A leucine on one helix of the target, a PPPDE domain-containing protein, sits where the heavy and light chains of an antibody Fv come together, and both chains touch it. Here a structure prediction model supplies the structures and judges every change in binding; nothing is measured in the lab.

Target: MTSEKVTLYLYDLSRGLAKIYSQQLTGQQFEGIWHTAIVVYGTEYYYASGIQTAIPGQTHHGQPYKTFDMGETFIPKDVFLEFLQDISPRYTEKTYDLFEHNCNNFSNEVSQFLTGKNIPEFITNLPREALNT

Starting antibody: VH: EVQLVESGGGLVQPGGSLRLSCAASGFTFSSYAMSWVRQAPGKGLEWVSVITTGGTTNYADSVKGRFTISRHNSKNTLYLQMNSLRAEDTAVYYCARTRLALGVWGQGTTVTVSS VL: DIVMTQSPSFLSASVGDRVTITCRASQGIHDLLLAWYQQKPGKAPKLLIYAASILQSGVPSRFSGSGSGTEFTLTISSLQPEDFATYYCQQFDFSLSWTFGQGTKLEIK

In silico complex, binder last:
């Protein structure tokens, strides 16, 4: 029985600029514009225009801002790939939603499946009522 | 009622200068970033400049060094100083209240640069 | 700079049709930072959608936005005569260098 390390990669899509300008441009202080991915079985998995895969750290998102140790999984890769196929109809280009169904929700669901753990709360906590023009 | 009203447009010769003004009302002006957007006759929208609540500015490359955005918060007024005007600067100029997007627009003021 | 490319550039459709306009970014952008505007002839633009999918107050529910990364769509579920206009997408990021798509002119048959 083998285990695999599960790592969360956290990217700041603003490259630090949200921390500097978000209050001035939005009326809300953002520490970053967060994107996440799950790295397991030597592959980076994330949600964008559907479920995507890449060599870890080699996506167009650049270098991770932070990584988080999510623990280990004893789920074999082939079972994980079946899980991804099963959830794939829920993670399409058309189902994407900024608050309820984004890349970070995908990472949270995958982390829960693999390890039973949620991703850090600050990544998914974006108050809808705070966004206005 | 939130309103933005531009003024200061007109006919000017190439190489000339104009100063556009945008009078804001119905909201706390100092709490919003402000932008200028222009539209040449028959063409699409072009972002021109922004000024943040902290006074940071940026410009489209096409106007950098010639245009200066500024604001006077106690007068609720946004300005665009346009120097060294060119024929391609001919457009309707809009001011817009800026937060996550350009949520409130004025009706525009027309600048015509022609000999 | 991020180039925003809309398709189609021109669209003709009938009242009641479902209409989709696509905006493609030359590099990935966060959907928080994507907006759609409507402009009728002789009028200032009007914000329809911000943060890729949030309807601006007063915008009819037949308008919706979706997408992430490099591809975003504006959908009108049942076209009305008053929807004759030009539609623009815009990226709005914290780098303070913002760009519009070239526009999509929608004509109602």
């Amino acid at each position: 029985m083998t285990s695999e390390k599960v790592t969360l990669y956290l990217y700041d899509l603003s490259r630090g600029l949200a921390k500097i300008y978000s209050q001035q441009l939005t009326g809300q202080q953002f520490e970053g514009i967060w994107h996440t991915a799950i790295v397991v079985y030597g592959t980076e998995y994330y949600y964008a225009s559907g479920i995507q895969t890449a060599i870890p750290g080699q996506t167009h998102h650049g270098q991770p801002y932070k990584t988080f140790d999510m623990g280990e999984t004893f789920i074999p890769k082939d079972v994980f790939l079946e899980f991804l196929q099963d959830i794939s109809p829920r993670y399409t280009e058309k189902t994407y939603d900024l608050f309820e169904h984004n890349c970070n929700n995908f990472s949270n669901e995958v982390s829960q499946f693999l390890t039973g753990k949620n991703i850090p709360e600050f990544i998914t906590n974006l108050p809808r009522e705070a966004l206005n023009t | 009622e939130v309103q933005l009203v531009e003024s200061g447009g007109g006919l000017v010769q190439p190489g000339g200068s104009l100063r556009l003004s945008c009078a804001a009302s119905g909201f706390t002006f100092s709490s919003y970033a402000m932008s200028w957007v222009r539209q040449a006759p028959g063409k699409g929208l072009e972002w021109v400049s922004v000024i943040t609540t902290g006074g940071t500015t940026n410009y489209a490359d096409s106007v950098k060094g010639r245009f200066t955005i500024s604001r006077h918060n106690s007068k609720n007024t946004l300005y665009l100083q346009m120097n060294s005007l060119r024929a391609e600067d001919t457009a309707v100029y809009y001011c817009a209240r800026t937060r996550l997007a350009l949520g409130v627009w004025g009706q525009g003021t027309t600048v015509t640069v022609s000999s | 700079d991020i180039v925003m490319t809309q398709s189609p550039s021109f669209l003709s459709a009938s009242v009641g049709d479902r209409v989709t306009i696509t905006c493609r970014a030359s590099q990935g952008i966060h959907d928080l930072l994507l907006a759609w505007y409507q402009q009728k002839p002789g009028k200032a633009p009007k914000l329809l959608i911000y943060a890729a999918s949030i309807l601006q107050s007063g915008v009819p529910s037949r308008f919706s936005g979706s997408g992430s990364g490099t591809e975003f769509t504006l959908t009108i579920s049942s076209l009305q005569p008053e929807d004759f206009a030009t539609y623009y997408c815009q990226q709005f990021d914290f780098s303070l260098s913002w760009t519009f798509g070239q526009g999509t002119k929608l004509e109602i048959k």

Numbering runs sequentially along each chain. Antibody residues are marked heavy or light, and unmarked residues belong to the target. The leucine is Leu25, and its helix also presents Tyr21, Gln24 and Thr26. The site extends over loops bearing Phe30, Ile33 and Leu98 to the tail, Leu131 through Thr133. Each candidate is compared with the reference, the best design so far, which at first is the starting antibody.

## Candidate 1

What happens to binding when the antibody carries heavy Thr52Lys?

Prediction: Binding probably deteriorates sharply, so the reference stands. This CDR-H2 threonine rests against Gln24 and hydrogen-bonds to it. With lysine, the model cannot place the antibody reliably. A long, charged side chain may not fit where a short hydroxyl-bearing one does.

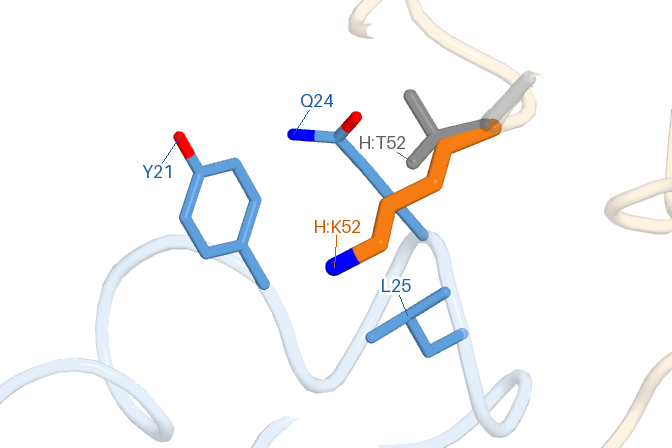
Heavy Thr52Lys, laid onto the reference pose near Tyr21, Gln24 and Leu25, with the old side chain gray, the new one orange and target residues blue. Throughout, dashed lines are the polar contacts of just the one model drawn; the description keeps to bonds found in a majority of the models.

## Candidate 2

If we swap in light Leu32Thr, does the antibody hold the target any differently?

Prediction: Yes, it is expected to hold less well, and leucine stays. From CDR-L1, the leucine touches a hydrophobic cluster of Phe30, Leu98 and Leu131. The variant has no dependable pose, but the smaller, more polar threonine presumably covers that cluster poorly.

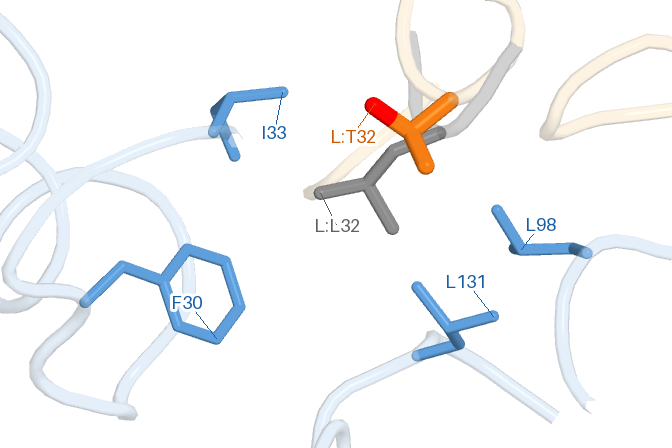
Light Leu32Thr beside Phe30, Ile33, Leu98 and Leu131.

## Candidate 3

Do heavy Thr52Tyr, heavy Thr53Ile and light Tyr50His together tend to improve or spoil binding?

Prediction: They tend to spoil it badly, and none is kept. In the reference, heavy Thr52 bonds to Gln24, heavy Thr53 grazes it, and light Tyr50, in the framework, lies along the tail and bonds to the Leu131 backbone. Two hydrogen bonds are thus at risk, but the new pose is uncertain and no single replacement can be blamed.

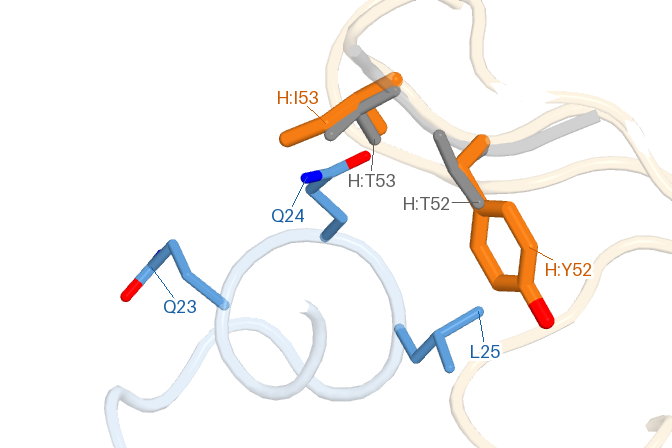
Heavy Thr52Tyr and Thr53Ile, laid onto the reference pose near Gln23, Gln24 and Leu25.

## Candidate 4

What happens to binding with heavy Gly54Glu?

Prediction: Binding probably improves, and this becomes the reference. The CDR-H2 glycine makes a backbone hydrogen bond to Gln24, whereas glutamate leans against that residue. No salt bridge appears, so the gain may come from added contact surface more than from charge.

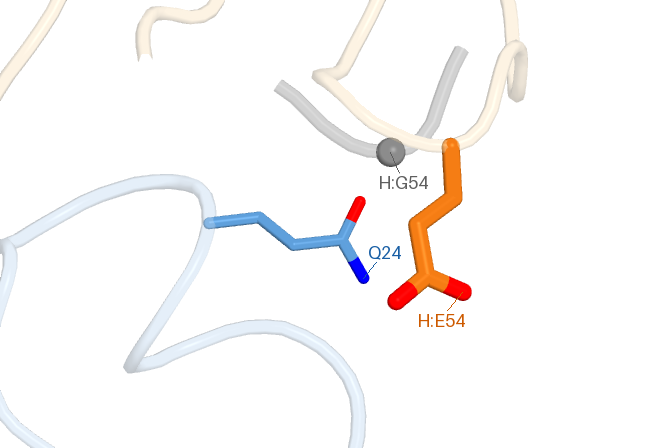
Heavy Gly54Glu beside Gln24.

## Candidate 5

Does light Phe92Ile change the antibody's hold?

Prediction: Not really; modelled binding is about the same, and the reference stands. The CDR-L3 phenylalanine touches Leu25, while isoleucine makes no lasting contact. The loss may be affordable because light Leu96 and light Trp98 also cover Leu25.

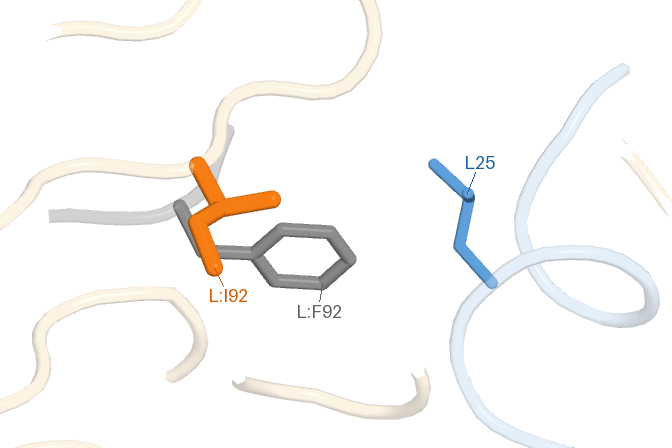
Light Phe92Ile beside Leu25.

## Candidate 6

Would you expect heavy Arg99Ser to improve or spoil binding?

Prediction: It seems to do neither, so arginine stays. In the current reference, this CDR-H3 arginine lies against Thr26 and Thr133. Serine keeps the Thr133 contact and hydrogen-bonds to the Asn132 backbone, while heavy Ala33 meets Leu25. These gains plausibly offset the lost reach.

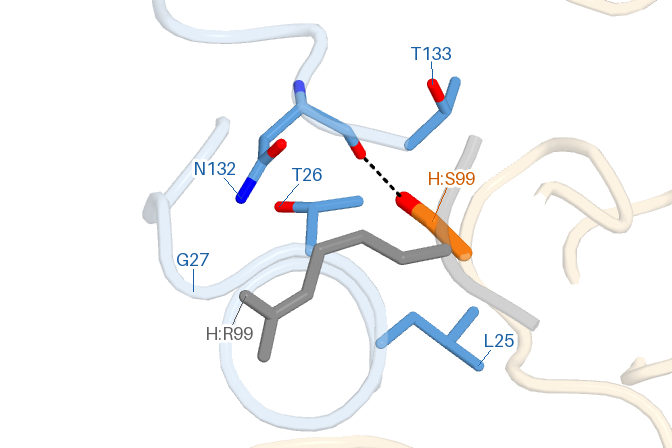
Heavy Arg99Ser with Leu25, Thr26, Gly27, Asn132 and Thr133.

## Candidate 7

What becomes of binding when the antibody carries light Leu96His?

Prediction: It probably deteriorates greatly, and the replacement is dropped. The CDR-L3 leucine nestles against Tyr21 and Leu25. Histidine leaves the model without a trustworthy pose, perhaps because a flat, polar ring suits this greasy helix face poorly.

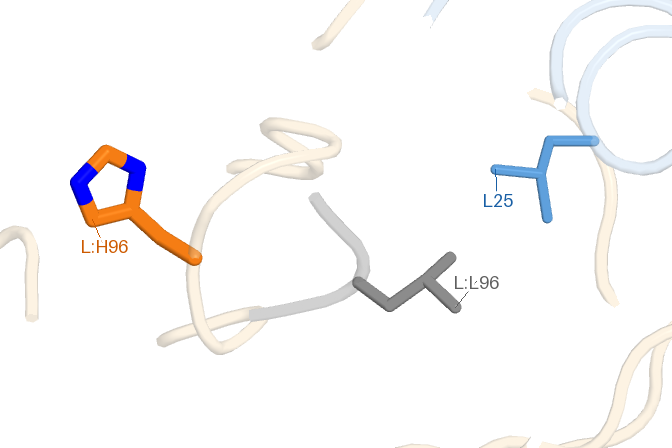
Light Leu96His, laid onto the reference pose near Leu25.

## Candidate 8

If we swap in heavy Leu100Met, does the hold change?

Prediction: Yes, the antibody is expected to hold on better, and methionine joins heavy Glu54 in the reference. The CDR-H3 leucine touches only Thr26 in the outgoing reference. Methionine also reaches Leu131 and makes a backbone hydrogen bond with Leu25, while light Leu32 shifts from Leu131 to Leu98. A longer, flexible nonpolar side chain seems able to bridge helix and tail.

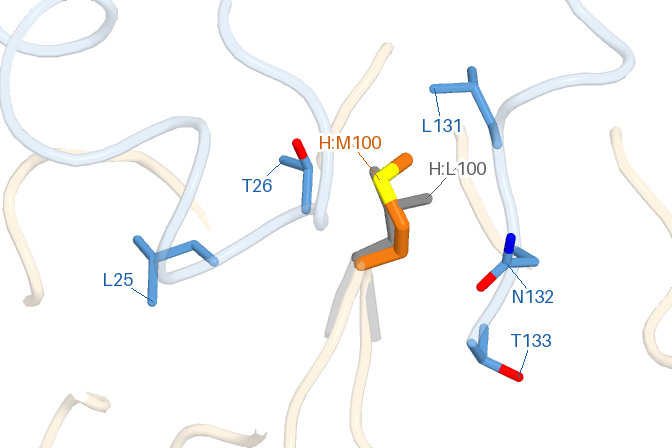
Heavy Leu100Met among Leu25, Thr26, Leu131, Asn132 and Thr133.

## Candidate 9

Does light Trp98Tyr tend to improve or spoil binding?

Prediction: It tends to spoil it, so the reference stands. The CDR-L3 tryptophan presses on Leu25, which the smaller tyrosine only brushes. Heavy Glu54 and heavy Met100 lose their backbone bonds to the helix, and heavy Thr56 leaves Tyr21. New bonds from heavy Thr53 and heavy Thr56 to Gln24, and a contact from heavy Ala33 to Leu25, apparently do not compensate.

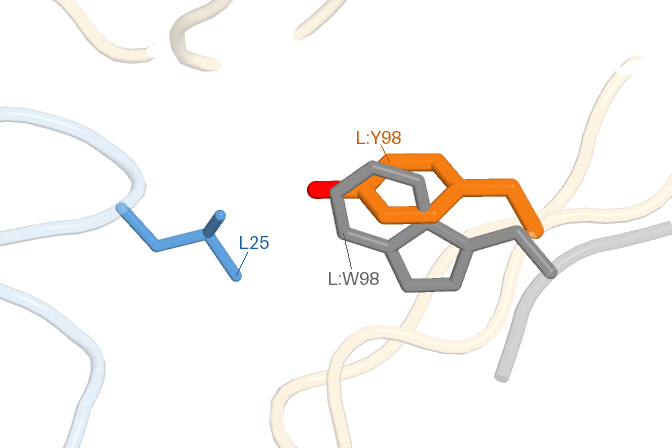
Light Trp98Tyr beside Leu25.

## Candidate 10

What happens to binding with light Tyr50Ile, light Gln56Asp and light Phe94Leu?

Prediction: Binding probably deteriorates severely, and all are discarded. Isoleucine loses the tyrosine's bond to the Leu131 backbone, and the shorter aspartate in CDR-L2 loses the glutamine's bond to Thr133. In CDR-L3, phenylalanine spans the helix from Leu17 to Thr26 and reaches Ile33, but leucine keeps just Leu17 and Ala18. Any of these losses could contribute.

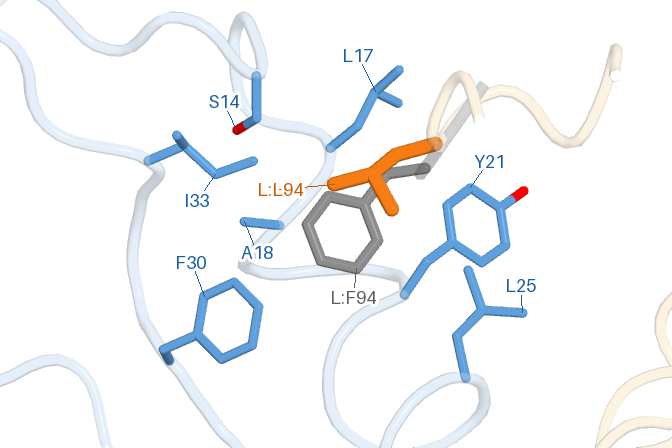
Light Phe94Leu with target residues including Leu17, Ala18, Tyr21, Leu25 and Ile33.

## Candidate 11

With light Phe92Trp, light Leu96Ile and light Trp98Tyr, does the antibody hold on any differently?

Prediction: Not really; computed binding is level, and the reference stands. The new tryptophan touches Thr26 where phenylalanine touches Leu25, isoleucine preserves the contacts with Tyr21 and Leu25, and tyrosine again only skims Leu25. Since light Trp98Tyr alone is unfavorable, one or both of its companions appear to make up for it.

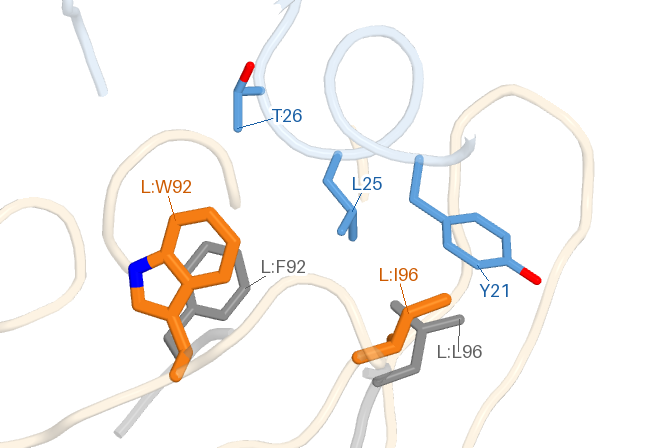
Light Leu96Ile and Phe92Trp beside Tyr21, Leu25 and Thr26.

## Candidate 12

Would light Leu33Phe, light Phe92Trp and light Trp98Tyr together improve or spoil binding?

Prediction: They tend to improve it, and all three enter the reference. The CDR-L1 leucine has no consistent target contact, but phenylalanine reaches the target's Ile33. Light Trp92 again meets Thr26, and light Tyr98 hardly reaches Leu25.

The heavy chain adjusts too. Heavy Ala33 and heavy Thr52 close onto Leu25 and heavy Thr53 bonds to the Gln24 backbone, while heavy Glu54, heavy Arg97 and heavy Met100 lose hydrogen bonds. Comparison with candidate 11 points toward the new phenylalanine, although those designs also differ at light position 96.

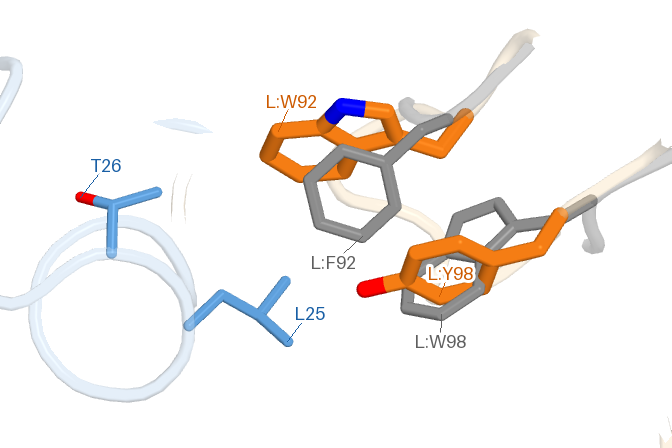
Light Phe92Trp and Trp98Tyr beside Leu25 and Thr26.

## Candidate 13

What happens to binding when the antibody carries heavy Gly103Ser?

Prediction: Binding probably stays level, and glycine remains. This CDR-H3 glycine scarcely meets Thr133. Serine rests against it and bonds to its backbone, and heavy Arg97 regains its own bond there. The contacts do not explain why these additions bring no clear gain.

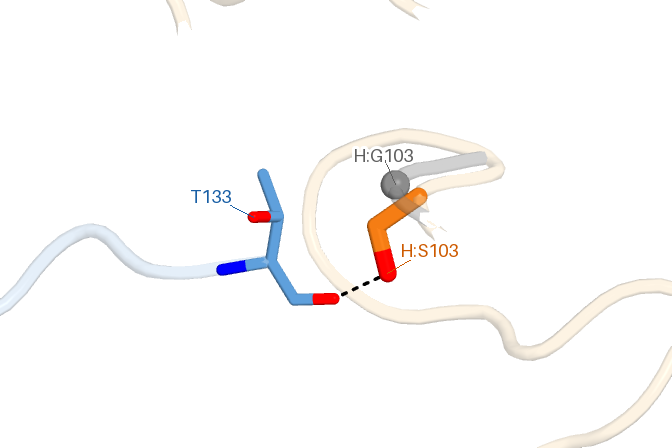
Heavy Gly103Ser beside Thr133.

## Candidate 14

If we swap in heavy Arg99Gln, light Tyr50Thr and light Phe94Met, does the hold change?

Prediction: Yes, the modelled hold is far weaker, and none is kept. Glutamine retains the arginine's bond to the Thr26 backbone but lets go of the tail. Threonine loses the tyrosine's grip on Leu131, and heavy Met100 loses that residue too. The new methionine gains Ser14 but gives up Tyr21, Ser22 and Thr26. As in candidate 10, both light-chain aromatics change at once, so their effects cannot be separated.

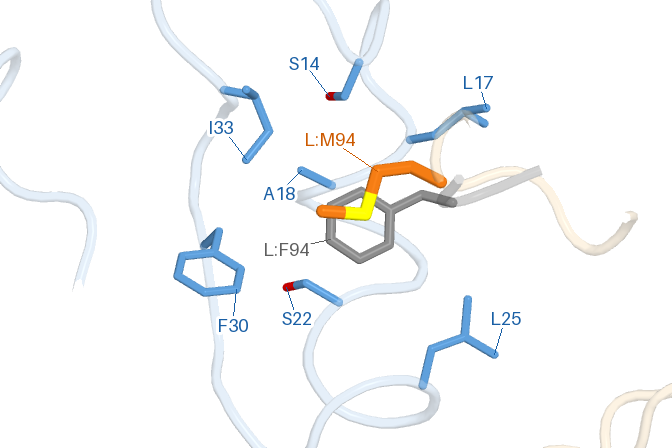
Light Phe94Met with target residues including Ser14, Leu17, Ala18, Phe30 and Ile33.

## Candidate 15

Does heavy Thr56Ser tend to improve or spoil binding?

Prediction: It seems to do neither, so threonine stays. Serine keeps this CDR-H2 position's hydrogen bond to Gln24 but loses its contact with Tyr21. Meanwhile heavy Thr53 settles against Gln24 and light Tyr50 against Asn132. The threonine's methyl group looks dispensable.

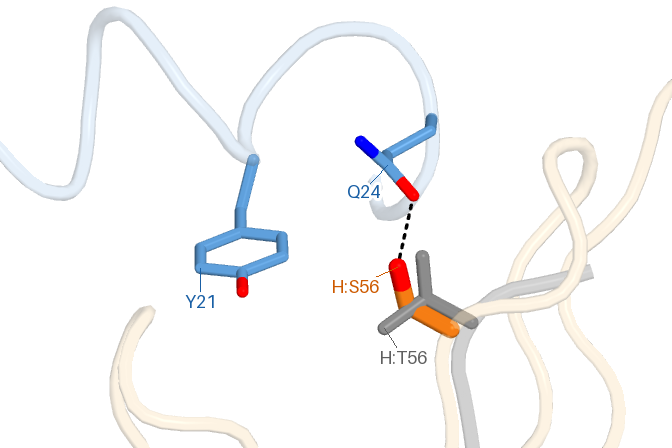
Heavy Thr56Ser beside Tyr21 and Gln24.

## Candidate 16

What happens to binding with heavy Thr52Ser?

Prediction: It probably stays level, and the reference stands. Serine gives up Leu25 yet still touches Gln24 and bonds to it. Set beside lysine, and tyrosine in its combination, this suggests that the position suits a small side chain with a hydroxyl.

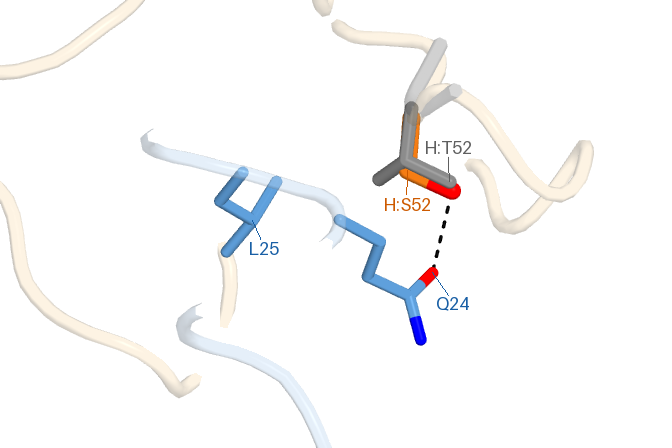
Heavy Thr52Ser beside Gln24 and Leu25.

## Candidate 17

If light Phe33Leu restores the starting residue, does the antibody hold on any differently?

Prediction: Yes, it is expected to loosen, so phenylalanine stays. Leucine loses the contact with the target's Ile33, and light Glu71 comes near the like-charged Glu93. This single reversal shows that light Phe33 helps in the presence of light Trp92 and light Tyr98, probably because its larger ring reaches a hydrophobic surface that leucine misses.

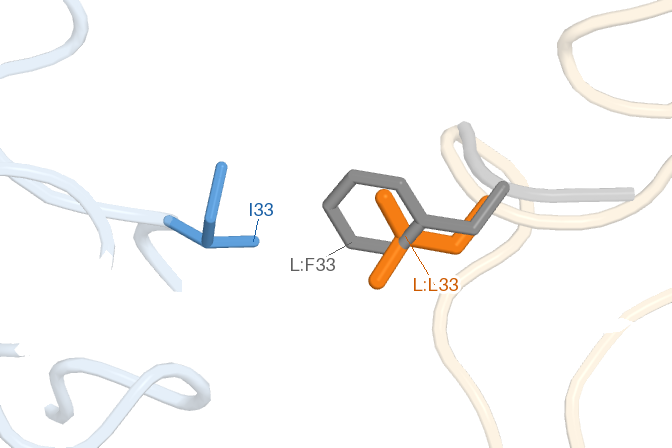
Light Phe33Leu beside the target's Ile33.

## What the target wants

The best design is candidate 12, predicted to bind far better than the start, with a confidently modelled interface. It carries heavy Gly54Glu and Leu100Met, and light Leu33Phe, Phe92Trp and Trp98Tyr.

Final antibody: VH: EVQLVESGGGLVQPGGSLRLSCAASGFTFSSYAMSWVRQAPGKGLEWVSVITTEGTTNYADSVKGRFTISRHNSKNTLYLQMNSLRAEDTAVYYCARTRMALGVWGQGTTVTVSS VL: DIVMTQSPSFLSASVGDRVTITCRASQGIHDLFLAWYQQKPGKAPKLLIYAASILQSGVPSRFSGSGSGTEFTLTISSLQPEDFATYYCQQWDFSLSYTFGQGTKLEIK

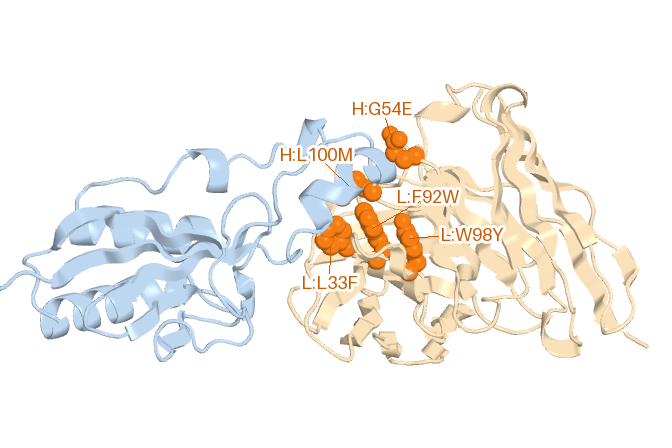
The whole final complex, with the target pale blue, the antibody pale orange and side chains that differ from the start as orange spheres.

The predictions favor broad hydrophobic coverage of the helix and its neighboring loops. That means leucine at light 32 against Phe30, Leu98 and Leu131, phenylalanine at light 33 against Ile33, an aliphatic side chain at light 96 against Tyr21 and Leu25, and methionine at heavy 100 between Thr26 and the tail. They also favor keeping light Phe94 on the helix and light Tyr50 bonded to Leu131, though that evidence comes only from combined replacements.

Around Gln24, they favor threonine or serine at heavy 52 and glutamate over glycine at heavy 54. Serine is tolerated at heavy 56, 99 and 103, but an extra hydrogen bond to the tail does not by itself raise predicted binding.

The choices to avoid are a long or bulky residue at heavy 52, polar residues at light 32 or 96, loss of both light Tyr50 and light Phe94, and light Trp98Tyr without supporting changes nearby.